Side-chain swaps in a minibinder against a Bacillales PIN domain-containing protein

The target is a PIN domain-containing protein from Bacillales.

Target sequence: MSRKGKVFIDTNILFYASQYHIKDVFQWIESLYEEIYIHQMVLDELISSTARSKVESKLKEGQWILFDPDDEETLSDEQFAIYEGYLSDVKQAFVDLDEKKKSEGRRLKNTNDLGEMHSLAAAMLIGASIIFSNDYDVLEVIHDAQLCITLDETEESVLIDHDSLLDFCCYLVDSKLESKGPVKKFLKLFQGDKVIEFDTRINEKESTSKISE

Starting binder sequence: STSRPEFRRLILYFLRQFPREQVRRFARAVIRNYYGRDPDDFTPEEQYELLVEYLVNVIEERQRAREAREGR

In silico complex, binder last:
Amino acid sequence: MSRKGKVFIDTNILFYASQYHIKDVFQWIESLYEEIYIHQMVLDELISSTARSKVESKLKEGQWILFDPDDEETLSDEQFAIYEGYLSDVKQAFVDLDEKKKSEGRRLKNTNDLGEMHSLAAAMLIGASIIFSNDYDVLEVIHDAQLCITLDETEESVLIDHDSLLDFCCYLVDSKLESKGPVKKFLKLFQGDKVIEFDTRINEKESTSKISE
Amino acid sequence: STSRPEFRRLILYFLRQFPREQVRRFARAVIRNYYGRDPDDFTPEEQYELLVEYLVNVIEERQRAREAREGR
Repeated sequence: MSRKGKVFIDTNILFYASQYHIKDVFQWIESLYEEIYIHQMVLDELISSTARSKVESKLKEGQWILFDPDDEETLSDEQFAIYEGYLSDVKQAFVDLDEKKKSEGRRLKNTNDLGEMHSLAAAMLIGASIIFSNDYDVLEVIHDAQLCITLDETEESVLIDHDSLLDFCCYLVDSKLESKGPVKKFLKLFQGDKVIEFDTRINEKESTSKISE
Repeated sequence: STSRPEFRRLILYFLRQFPREQVRRFARAVIRNYYGRDPDDFTPEEQYELLVEYLVNVIEERQRAREAREGR
């Protein structure tokens, strides 16, 4: 089962994909997602030559789409103004999350979220339904700030979906795009603490599938 | 160069493409984040006008930056 709609993929996913040589994770991404967007800020964060070269190749060949808010030939002044407003809203939502974490005694991250912030603002502008990021702060921000898109077909507002690395791995197996073993090996390398949850989710699906066959 | 009344008309046209509740949330975020005010201090009509004013300001700033790059 493919993930429908437009997805923005974040820097850490692309880095993990480029680091894994046993299977072509870029092909896994392309098999699962319908329409793949990369924000210019995310591309800029990919200073590593391996990850950047792979992504640039996908963009040049037209397989993946670059979103560049500074490209005045593709983004009108009105769209830019709306994008800037969304970006300001998203940035404040991350500030609010940091304040919430402080009040709850939770640790703050020691990293910059600029790529994710820009991708969320872009998603709100163009109606991208999915953010693929291994940063769970993104999920919390979306829910806390009610970050929405407008569905073209219904014109209703829905929350942006967040796909984690765990979600991605589960969807690959559930959709029969790859078998459990190879996907689990990949997940174990980059998010070993999620392997038990992965096994649980896949085993539950296998039990349900056997009943309905 | 394009005037503020014309920018306002274009913005109103594009904002109609979004659901009213989404535009309302956007306006309230702008009031909090850009103007530093409590959105509840304003009527829904005032909130919408502040959003439109903000968007016109962003367009004008972008236009001035473009003109500066192309020479004086």

Every structure and every effect on binding here is computed, not measured.

Trial 1 is F26L, in the binder's second helix. The starting design cannot be placed reliably on the target, so there is no telling what Phe26 touches. Modeling suggests that the binder gains affinity with this swap. Leu26 rests against the target's Ile82, Gly85 and Tyr86, a largely nonpolar patch on a helix. Glycine leaves a shallow hollow in a helix surface, and leucine probably fits there more easily than a rigid aromatic ring. This variant becomes the reference, meaning the best design so far, on which the next swap is made and against which it is judged.

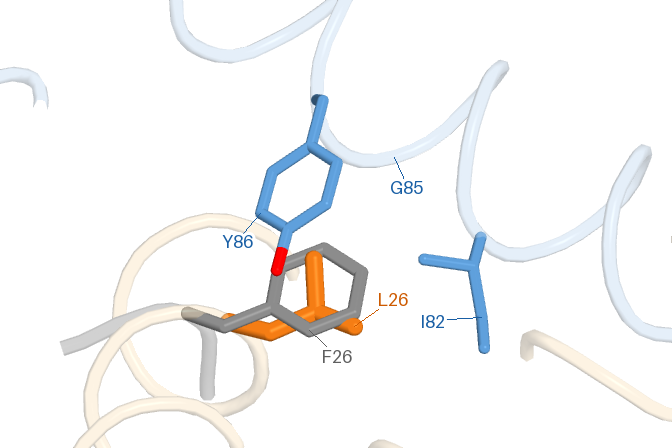
F26L beside target Ile82, Gly85 and Tyr86, with the old side chain in gray, the new one in orange and target residues in blue. Here and below, any dashes link polar atoms that lie close in one sampled model; the text follows the consensus of the predictions, so the two can differ.

Trial 2 is Y54L, in the third helix, where the binder's Tyr54 lies against target Gly85. The prediction is that the swap makes it bind worse. The variant has no dependable placement, so its contacts cannot be read. Leucine may be too short to cover the backbone around Gly85 from here, or may support the binder's own fold less well. Tyr54 stays.

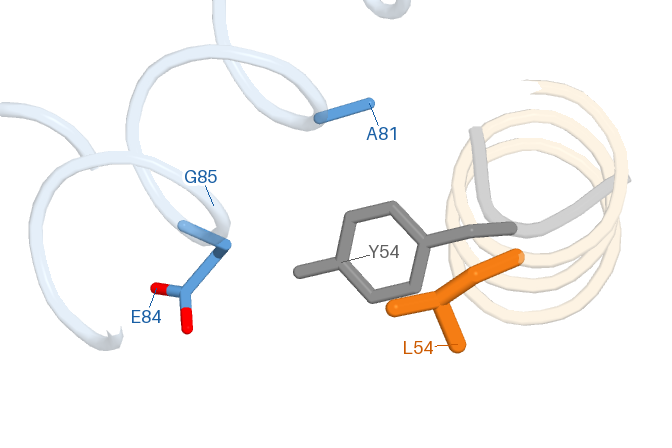
Y54L, shown with target Ala81, Glu84 and Gly85.

Trial 3, L55R, changes the next binder residue, a leucine that sits on target Ala81 and Ile82. The sequence containing L55R is predicted to bind far more loosely, and no trustworthy complex emerges. The likely cause is that arginine brings a charge onto a nonpolar patch, where it would have to shed water with no acidic partner to compensate. Leu55 is kept.

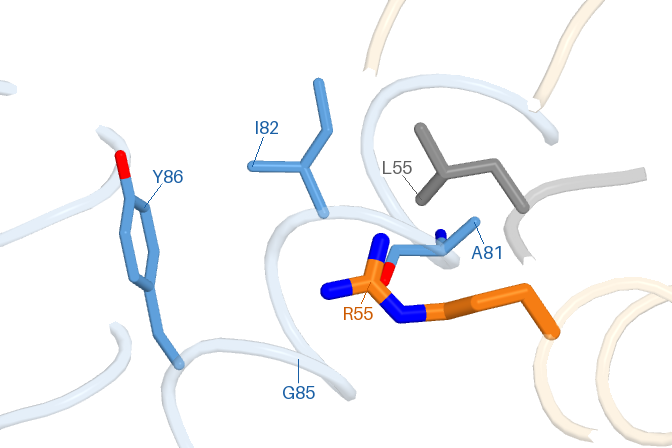
L55R, shown with target Ala81, Ile82, Gly85 and Tyr86.

Trial 4 is E21I, early in the second helix, where the binder's Glu21 has no consistent partner on the target. Carrying E21I, the binder is expected to attach about as firmly as the reference. Ile21 only grazes target Ser157. Elsewhere, binder Phe18 picks up target Leu125, while binder Tyr54 and Val58 let go of target Gly85 and Glu84, respectively. Position 21 seems too peripheral for a hydrophobic side chain to bury much surface, and the swap is not carried forward.

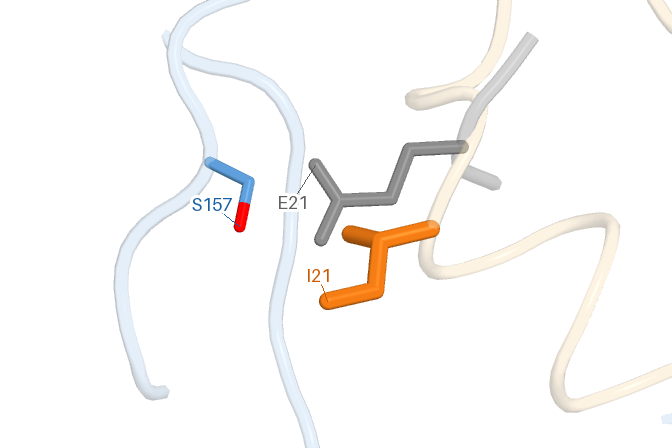
E21I, shown with target Ser157.

Trial 5, R32D, reverses a charge in the second helix, where the binder's Arg32 just brushes target Asp89. In this model, the swap appears to leave the binder no better or worse at binding. Asp32 makes no lasting contact with the target. An acid near Asp89 could be repelled, but this short side chain presumably stays too far away to matter. The reference is unchanged.

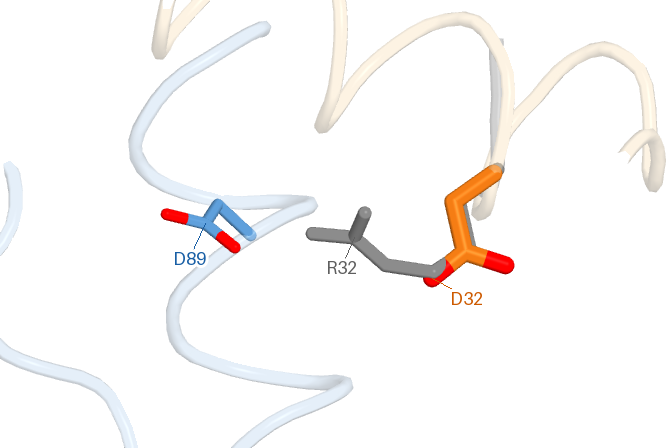
R32D, shown with target Asp89.

Trial 6 is A29S, also in the second helix, where the binder's Ala29 leans on target Asp89. Modeling suggests that the binder roughly retains its affinity. Ser29 keeps the same contact. Binder Phe18 gains packing with target Leu125, as does binder Ile59 with target Ala81, but hydrogen bonds are lost from binder Gln22 to target Thr150 and from binder Asn33 to the backbone of target Ser88. Either small side chain seems to fit, and Ala29 stays.

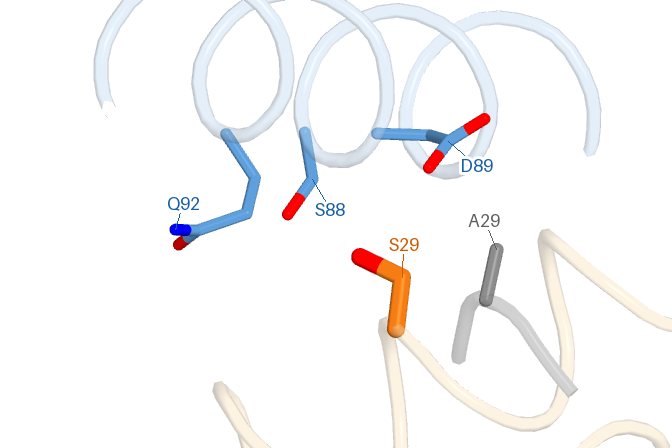
A29S, shown with target Ser88, Asp89 and Gln92.

Trial 7 is I59Q, in the third helix, where the binder's Ile59 presses against target Asp77 and Glu78. The computed verdict is that the swap makes it bind worse. No reliable arrangement is found, so contacts cannot explain the result. A polar amide looks reasonable beside two acids, but glutamine is long and may be awkward to accommodate where the helices meet. The swap is dropped.

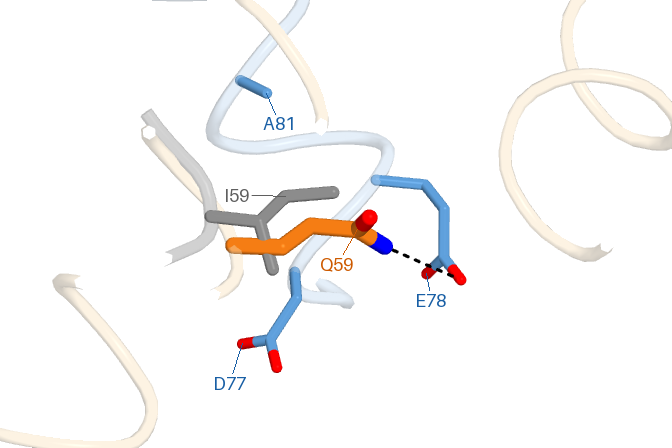
I59Q, shown with target Asp77, Glu78 and Ala81.

Trial 8, I59A, replaces the same isoleucine, still lying against target Asp77 and Glu78. The sequence containing I59A is predicted to bind far more tightly. Ala59 touches Asp77 alone, and the interface shifts around it. Binder Phe7 now meets target Asp77, binder Phe18 reaches target Tyr86, and the backbone of binder Gln17 hydrogen-bonds to target Thr150. In exchange, binder Gln22 loses its bond to Thr150, and binder Asn33 loses its hold on target Gln92 and the Ser88 backbone. Since alanine outranks both isoleucine and glutamine, size probably matters more than polarity here: a small residue that favors helices may let the binder seat itself better. The reference now carries F26L and I59A.

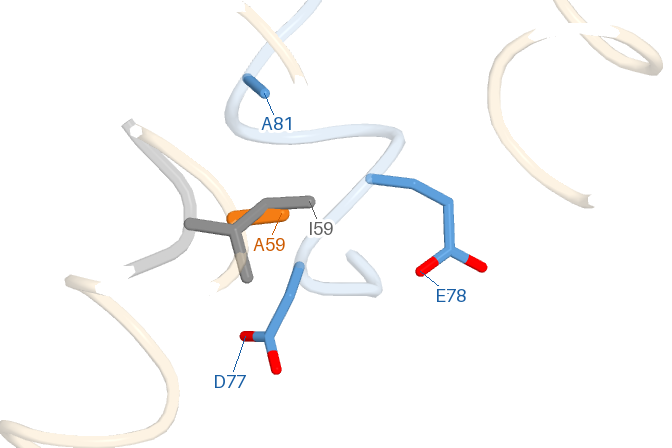
I59A, shown with target Asp77, Glu78 and Ala81.

Trial 9 is F18M, in the loop after the first helix, where the binder's Phe18 nestles among target Ile82, Tyr86 and Leu125. Carrying F18M, the binder is expected to attach with about equal firmness. Met18 keeps only Tyr86. Binder Gln17 loses its backbone bond to target Thr150, and binder Pro19 leaves target Cys148 and Ile149. Meanwhile, binder Asn33 hydrogen-bonds to target Ser88 and binder Val58 meets target Glu84. Gains along the helices may offset the losses around the loop. Phe18 is retained.

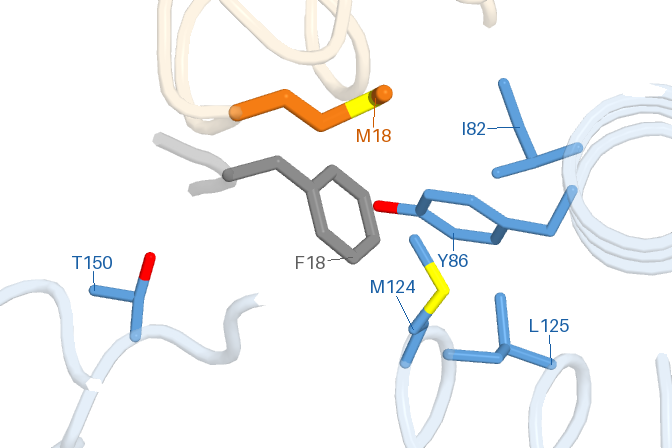
F18M, shown with target Ile82, Tyr86, Met124, Leu125 and Thr150.

Trial 10 is F7Y, in the first helix, where the ring of the binder's Phe7 lies against target Asp77. In this model, the swap appears to make little difference to binding. Tyr7 keeps the packing and adds a hydrogen bond to Asp77, and binder Val58 gains contact with target Glu84. The new bond probably just replaces bonds that both groups would make with water, so it buys little. The reference keeps Phe7.

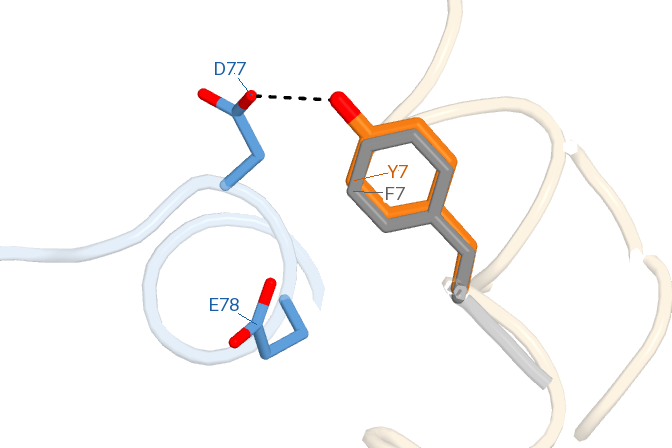
F7Y, shown with target Asp77 and Glu78.

Trial 11 is Q22A, in the second helix. The binder's Gln22 hydrogen-bonds to target Tyr86 and fits against that residue, Met124 and Cys148. Modeling suggests that the binder gains affinity with the swap. Ala22 only skims those same residues and nothing new forms elsewhere, so the contacts do not account for the gain. Possibly holding a flexible, polar amide in a mostly nonpolar spot costs more than its hydrogen bond returns, and alanine may also steady the helix. Q22A joins F26L and I59A in the reference.

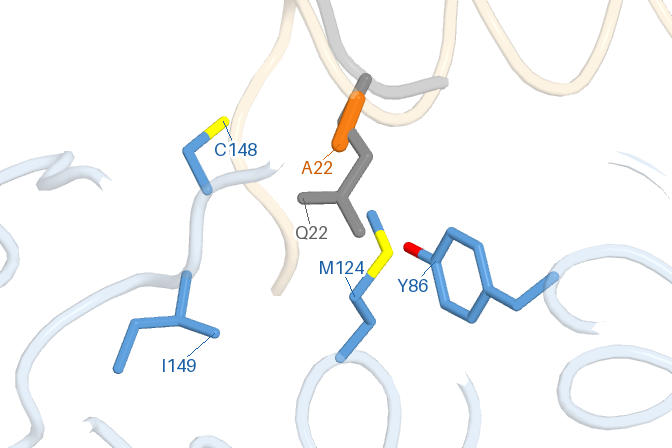
Q22A, shown with target Tyr86, Met124, Cys148 and Ile149.

Trial 12, A59P, changes the third-helix alanine that touches target Asp77. The prediction for the binder is that the swap makes it bind far worse, with no credible placement on the target. Proline is compact, but it lacks the backbone amide hydrogen that a helix needs and tends to introduce a kink. It probably distorts the helix that also presents binder Leu55 to the target. Ala59 stays.

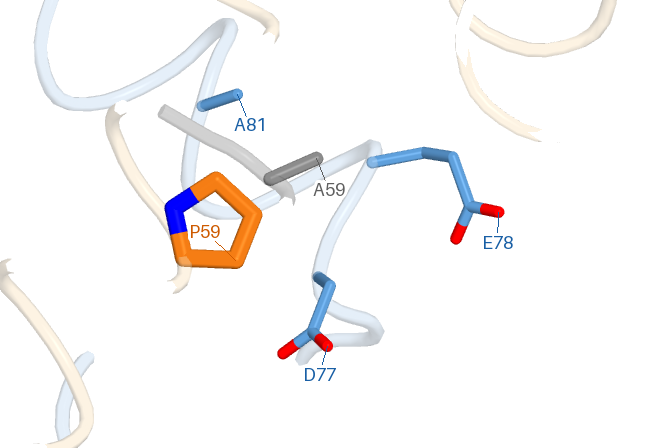
A59P, shown with target Asp77, Glu78 and Ala81.

Trial 13 is R25L, in the second helix. The binder's Arg25 lies along target Asp89 and Ala145 and forms a salt bridge with the aspartate. The sequence containing R25L is predicted to bind much more loosely. Leu25 makes only glancing contact with target Asp89, Ala145 and Gln146, although binder Val58 picks up target Glu84. Leucine has neither the charge nor the reach of arginine, and losing the salt bridge with its accompanying packing is the likely cause. Arg25 is kept.

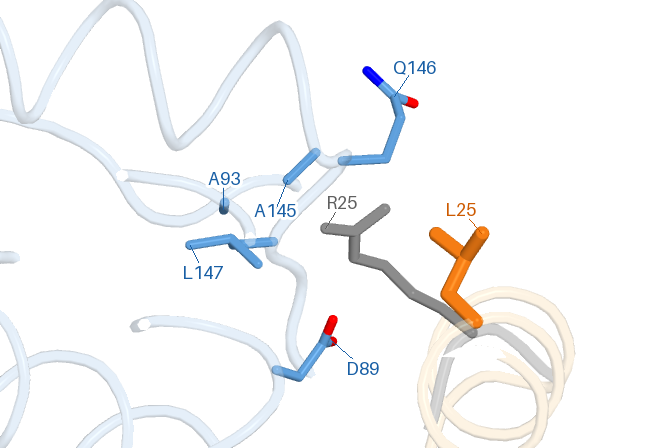
R25L, shown with target Asp89, Ala93, Ala145, Gln146 and Leu147.

Trial 14 is L26M, at the second-helix leucine that now rests on target Gly85 and Tyr86. Carrying L26M, the binder is expected to attach more firmly. Met26 covers the same residues, while its neighbors do more: binder Arg25 hydrogen-bonds to the backbone of target Ala145, and target Ser88 gains packing from binder Ala29 and a hydrogen bond from binder Asn33. Unbranched, flexible methionine may follow this shallow surface better than leucine or phenylalanine, letting the helix settle. The swap enters the reference.

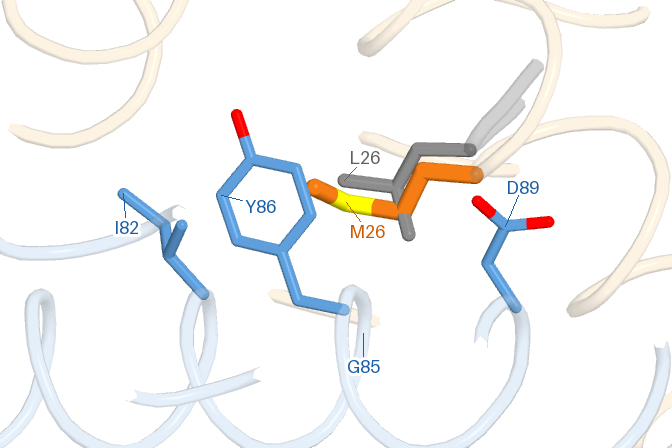
L26M, shown with target Ile82, Gly85, Tyr86 and Asp89.

Trial 15 is E70K, near the end of the third helix, where the binder's Glu70 sits close to another negative charge, target Glu72. In this model, the swap appears to leave binding about where it was. Lys70 finds no stable partner on the target. Removing a repulsion sounds useful, but at a helix end that is probably mobile and exposed to water, there may have been little to relieve. The swap is not kept.

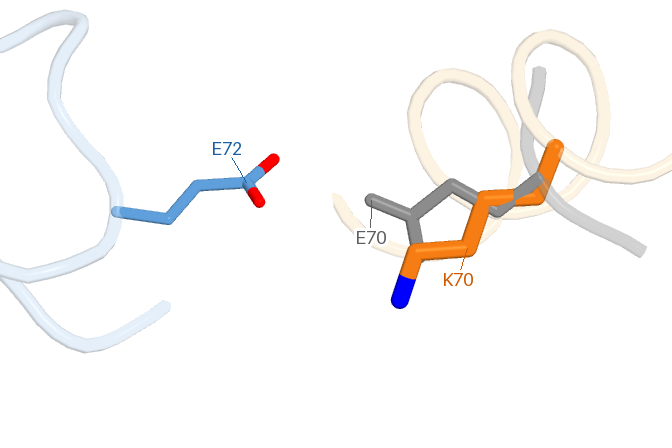
E70K, shown with target Glu72.

The best design overall is the one from trial 14, which differs from the start by Q22A, F26M and I59A. It is predicted to bind far better than the starting design, and its interface is modeled with confidence.

Final binder sequence: STSRPEFRRLILYFLRQFPREAVRRMARAVIRNYYGRDPDDFTPEEQYELLVEYLVNVAEERQRAREAREGR

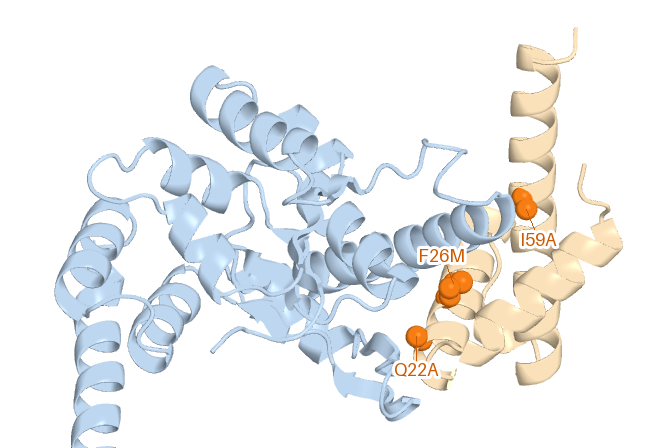
The whole final complex, with the target in pale blue, the binder in pale orange and the side chains changed by Q22A, F26M and I59A as orange spheres.

The predictions favor a binder that lays nonpolar side chains along the target helix running from Asp77 past Asp89. At the center, binder Leu55 covers target Ala81 and Ile82, and binder Val58 meets target Phe80, Ala81 and Glu84. Binder position 26 covers target Gly85 and Tyr86, with methionine preferred to leucine and leucine to phenylalanine. The binder's Phe7, Leu10, Ile11 and Phe14 line the beginning of that target helix. In the binder's loop, Phe18 reaches target Ile82, Tyr86 and Leu125, while Pro19 lies on the target strand at Cys148 to Thr150.

They also favor positive charges where these can really reach the target's acids. The clearest case is binder Arg25 against target Asp89. Binder Arg62 and Arg66 pair with target Asp77, and binder Arg69 with target Glu72, though no trial tests those. At binder positions 22 and 59, alanine is favored over the larger residues tried, even though it touches less.

The changes to avoid, by these predictions, are arginine at binder position 55, leucine in place of Arg25 or Tyr54, and glutamine or especially proline at 59. The swaps tried at peripheral positions 21, 32 and 70, like the conservative ones at 7, 18 and 29, leave predicted binding about the same.